# Side-chain substitutions in a minibinder for peptidyl-prolyl cis-trans isomerase C

The target was peptidyl-prolyl cis-trans isomerase C from an unclassified Candidatus Sumerlaeota.

Target sequence: MANEVHAFHILVPTEAKALELKSSIEKDGEKFARVAKRNSTCPSSAKGGELGWFSKGQMVPEFETAAFNGEVGKVLGPVKTQFGYHLILVDEVR

Starting binder sequence: SALEKLRKLIERIMEAVKKIKADKSLSSEQKAEAIRKLLEENSKEVMKLAKEALKNGDIKALKKLWEEMSDKYGSNFRGTKIEFMMNQLIRQYQ

All structures, and the effects of all substitutions, were inferred from a structure prediction model rather than measured.

## Variant 1: L39R/F84A

L39R/F84A was predicted to weaken binding greatly. In the starting binder, L39 on helix 2 lay against target Q58, and F84 on helix 4 nestled among target H9, C42, F83 and H86. The variant could not be placed reliably. Losing either hydrophobic side chain might have been responsible.

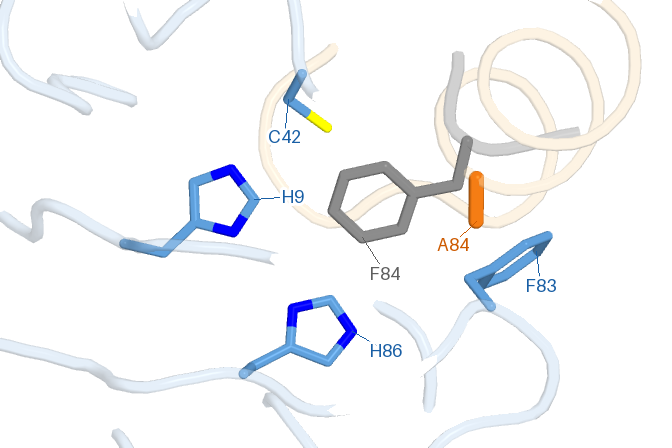
F84A overlaid on the parent pose, with the old side chain gray, the new one orange and target H9, C42, F83 and H86 blue. Each close-up shows one of several predicted models, with close polar atoms joined by dashes; the text counts only contacts that most of the models share.

## Variant 2: F84H

F84H alone gave a much poorer predicted binder. Histidine kept a ring at this position, but a smaller and more polar one, and no dependable pose emerged. In this sequence background, it apparently could not replace the packing of phenylalanine.

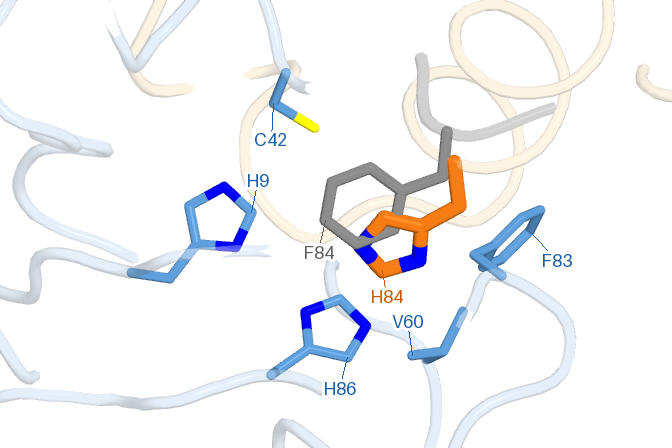
F84H overlaid on the parent pose, with target H9, C42, V60, F83 and H86.

## Variant 3: K21H/A32N

With K21H/A32N, the design was far less likely to bind, by the model. Binder K21 on helix 1 had hydrogen-bonded to target Q58, while A32 on helix 2 had rested against target K56. Histidine may have lacked the reach, or asparagine the room, but the uncertain complex could not distinguish these explanations.

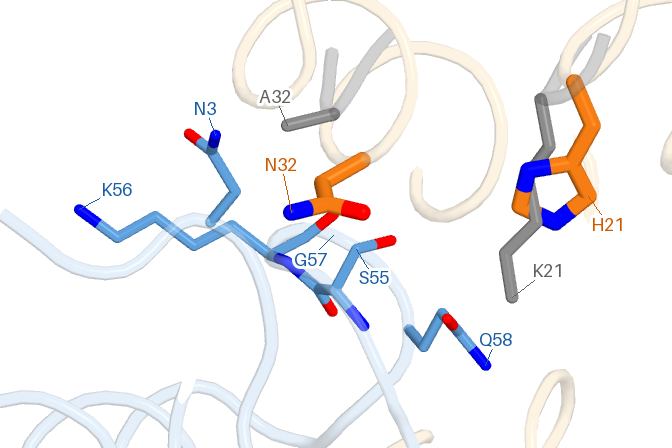
K21H/A32N overlaid on the parent pose, with target N3, S55, K56, G57 and Q58.

## Variant 4: R78E

The charge reversal R78E was predicted to be very harmful. From a binder loop, R78 had hydrogen-bonded to the backbone of target E50 and leaned on target L51. Glutamate cannot donate such a bond, which may explain why the model found no convincing arrangement.

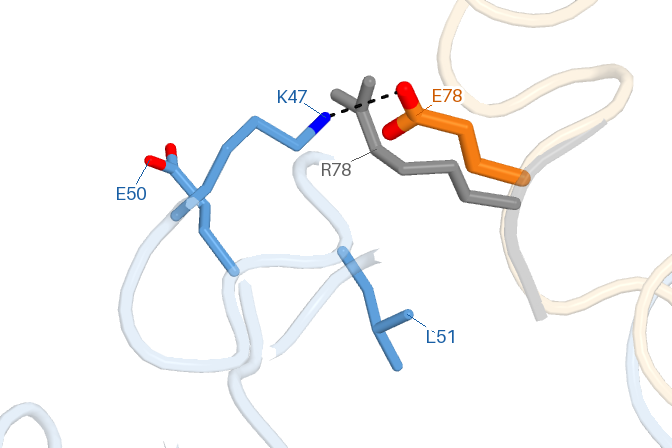
R78E beside target K47, E50 and L51.

## Variant 5: G79Y

The G79Y variant was expected to be a weaker binder. This loop glycine had only grazed target L51, Q58, M59 and V60. With tyrosine the binder's placement became uncertain, suggesting that the loop had too little space for a bulky ring.

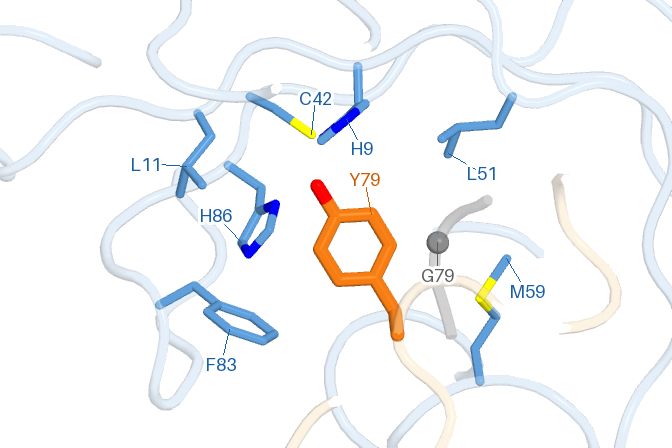
G79Y with target H9, L11, C42, L51, M59, F83 and H86.

## Variant 6: W66L

W66L was predicted to strengthen binding greatly. The tryptophan on binder helix 3 had pressed against target P43, whereas leucine scarcely reached it. A smaller hydrophobic side chain may have let the rest of the binder settle better, although the contacts alone did not explain the gain. W66L was carried forward in the parent sequence.

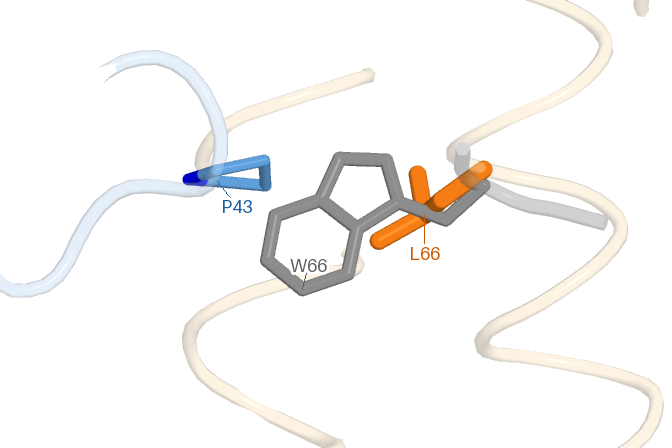
W66L beside target P43.

## Variant 7: R36H

On the new parent sequence, R36H gave a poorer predicted binder. R36 on helix 2 had lain against target G57 and formed a salt bridge with target E64. Histidine, shorter and mostly uncharged, lost the bridge and only brushed G57, which probably accounted for the decline.

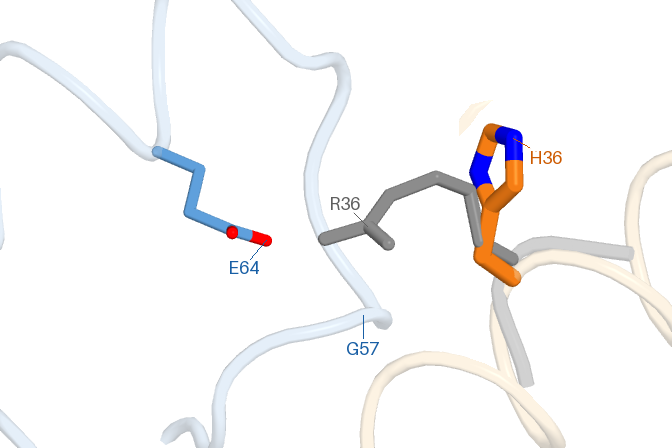
R36H with target G57 and E64.

## Variant 8: K81Q

K81Q was predicted to be harmless but brought no gain. The lysine on binder helix 4 had rested on target V60, while glutamine made only glancing contact with target Q58, V60 and F83. Neither the charge nor that packing seemed essential. The parent sequence kept K81.

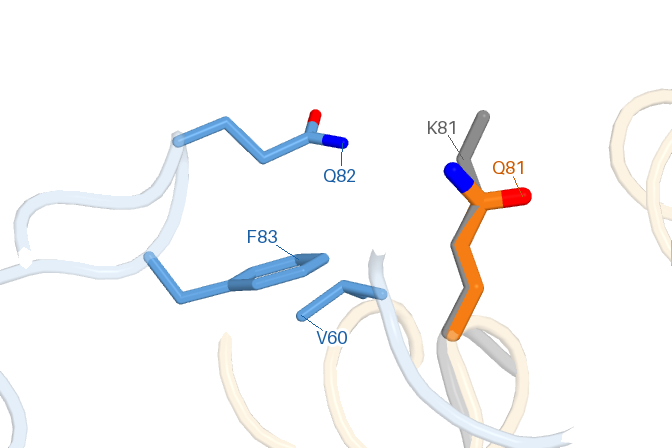
K81Q with target V60, Q82 and F83.

## Variant 9: I35D

By the model, I35D made binding less likely. I35 on binder helix 2 had covered target G57 and Q58, and aspartate kept only the G57 contact. Binder R78 also came up against target K47, bringing two positive charges together. Both the lost packing and this repulsion may have contributed.

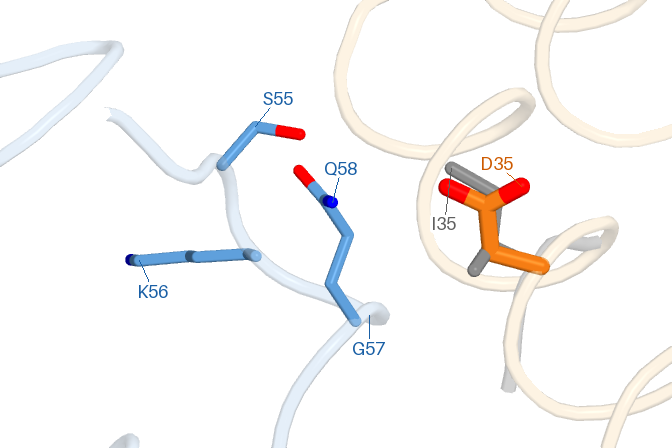
I35D with target S55, K56, G57 and Q58.

## Variant 10: R36N

R36N was predicted to weaken binding. Like histidine, asparagine hardly met target G57 and made no salt bridge with target E64. Together, the two variants suggested that this position benefited from arginine's length, its charge or both.

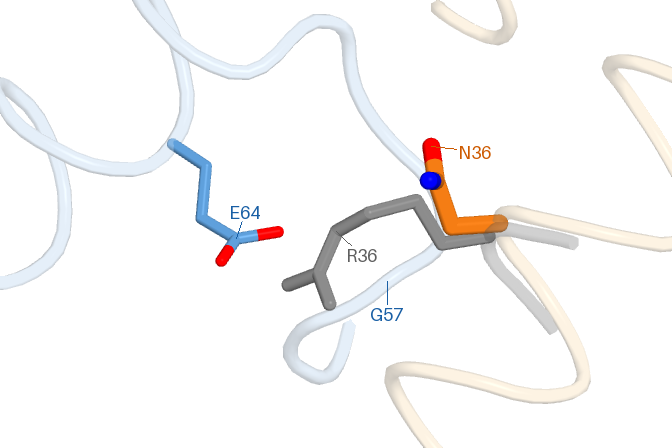
R36N with target G57 and E64.

## Variant 11: F84D

A much weaker binder was expected from F84D. Aspartate replaced the ring that had fitted among target H9, C42, F83 and H86, and no trustworthy pose remained. Burying a small, charged side chain there would probably cost hydration while returning little packing.

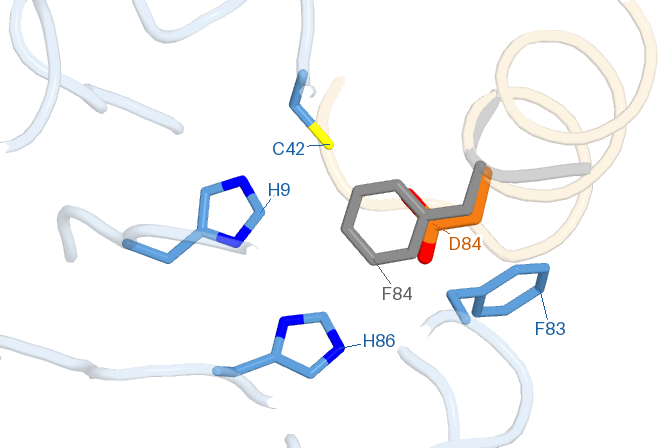
F84D overlaid on the parent pose, with target H9, C42, F83 and H86.

## Variant 12: D71R/Q88D

D71R/Q88D was predicted to be harmful. D71 on binder helix 3, originally salt-bridged to target K47, only skimmed it in the parent sequence, and arginine found no lasting partner. On helix 4, D88 lay against target F83 as glutamine had. Binder K81 gained a backbone hydrogen bond to target Q58. A carboxylate beside the aromatic ring may have been costly, but neither substitution was tested alone.

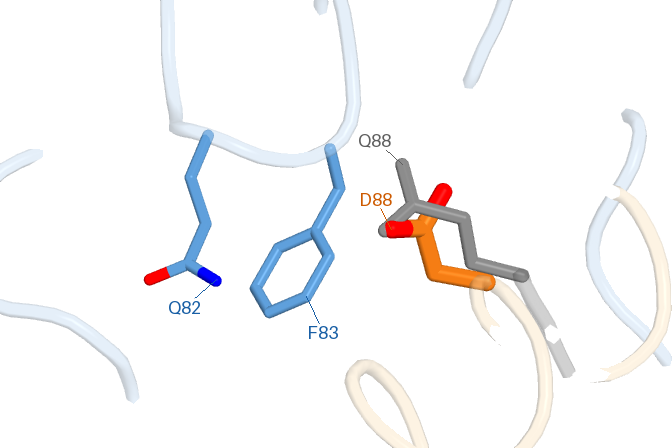
Q88D with target Q82 and F83.

## Variant 13: A32V

A32V yielded a poorer predicted binder. Valine on helix 2 met target K56 just as alanine had, and binder L66 gained packing against target P43. These contacts did not explain the result, though a branched side chain may have fitted less comfortably.

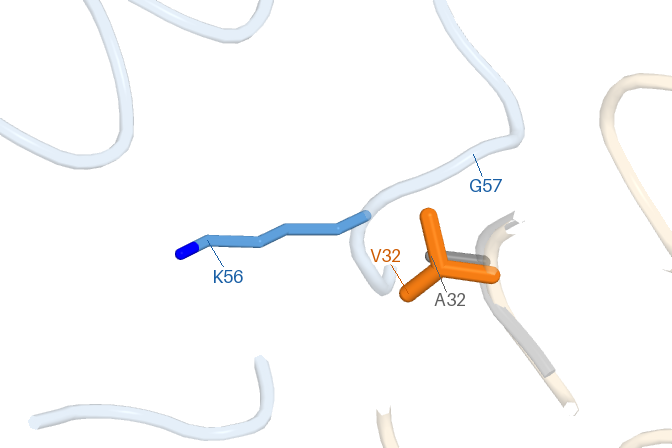
A32V with target K56 and G57.

## Variant 14: K21M

The model rated K21M less likely to bind. Methionine resembles lysine in shape but lacks its amino group. It lost the hydrogen bond to target Q58 and only lightly touched target E4 and S55, suggesting that lysine's charged tip mattered.

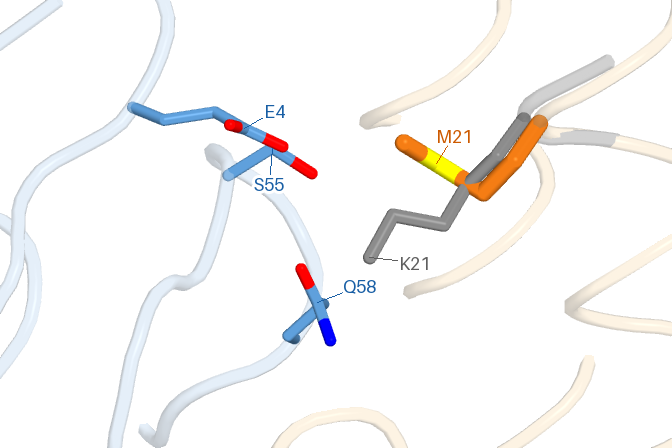
K21M with target E4, S55 and Q58.

## Variant 15: F84H

F84H, now made alongside L66, was predicted to strengthen binding. Histidine kept the packing against target F83 but gave up that with H9, C42 and H86. Elsewhere, binder K21 gained a salt bridge with target E4, and binder R78 moved against the like-charged target K47.

The same substitution had been predicted to be very harmful in variant 2, and the backgrounds differed only by W66L. Leucine may have allowed a seating that depended less on phenylalanine, with the new salt bridge offering compensation. F84H joined the parent sequence.

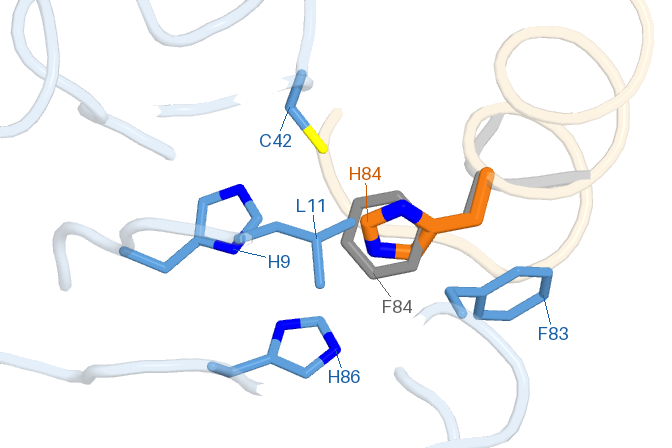
F84H with target H9, L11, C42, F83 and H86.

## Variant 16: S75G/G79S

The loop substitutions S75G/G79S were predicted to be helpful. Binder position 75 lost its packing against target G52 and W53 and its hydrogen bond to the W53 backbone, but kept its backbone bond to target Q58. The new S79 hydrogen-bonded to the backbone of target L51, lay against F54 and bonded to Q58 through its own backbone.

Binder R78 left target K47 and hydrogen-bonded to the backbones of E50 and L51, while binder K81 traded packing on target V60 for a backbone-to-backbone bond with Q58. This network plausibly outweighed the losses, with serine fitting where tyrosine apparently had not. Neither substitution could be credited alone, and both were carried forward.

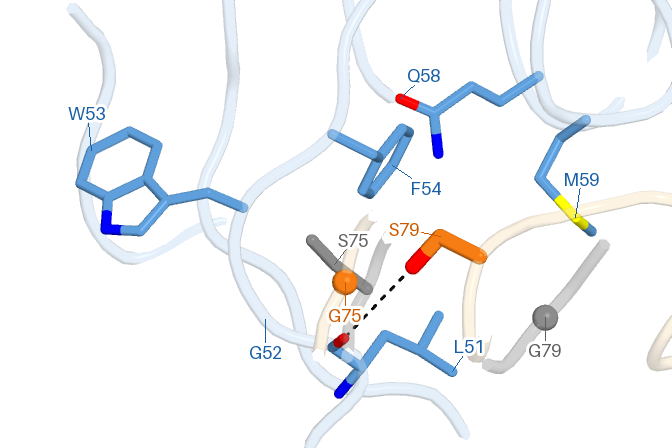
S75G/G79S with target L51, G52, W53, F54, Q58 and M59.

## Variant 17: T80V

T80V was predicted to weaken binding severely. The binder's loop threonine had made only faint contact with target Q58 and M59, yet the similarly sized valine left the complex poorly defined. Those contacts offered no explanation, though the hydroxyl may have helped shape the loop.

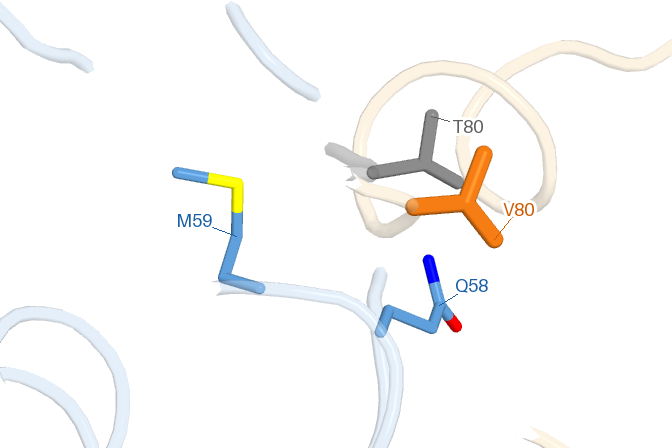
T80V overlaid on the parent pose, with target Q58 and M59.

## The final sequence and the target's preferences

The best design was variant 16, which carried W66L/S75G/G79S/F84H and was a far better predicted binder than the starting design.

Final binder sequence: SALEKLRKLIERIMEAVKKIKADKSLSSEQKAEAIRKLLEENSKEVMKLAKEALKNGDIKALKKLLEEMSDKYGGNFRSTKIEHMMNQLIRQYQ

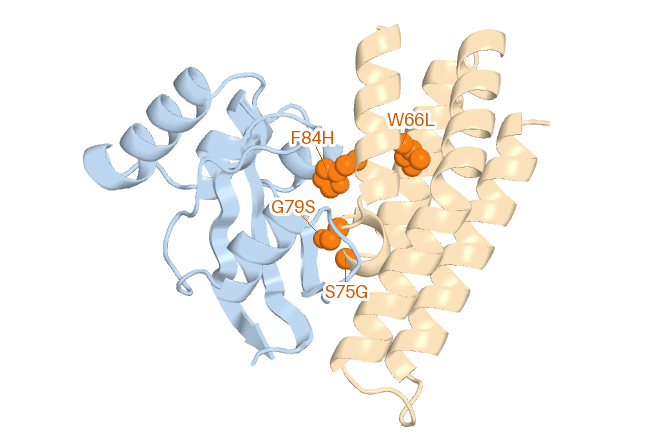
The final complex, with the target pale blue, the binder pale orange and the side chains that differ from the start as orange spheres.

The predictions favored a binder that surrounded target Q58, with hydrogen bonds from K21 and the backbones of G75, S79 and K81, and hydrophobic packing from I35 and L39. Nearby, they preferred lysine at binder position 21, which also paired with target E4, a small alanine at 32 against target K56, and a long, cationic arginine at 36 against target G57. In the binder loop, they favored hydrogen-bond donors at 78 and 79 facing the backbone of target E50 and L51, with G75 accompanying S79 and threonine retained at 80.

On helix 4, binder H84, M85 and Q88 gathered around target F83. Position 84 did best with a ring, and histidine surpassed phenylalanine only once leucine had replaced tryptophan at 66, near target P43. Position 81 tolerated glutamine.

The predictions argued against acidic side chains at binder positions 35, 78 and 84, extra bulk at 32, 66 and 79, shorter neutral residues at 36, and nonpolar look-alikes at 21 and 80.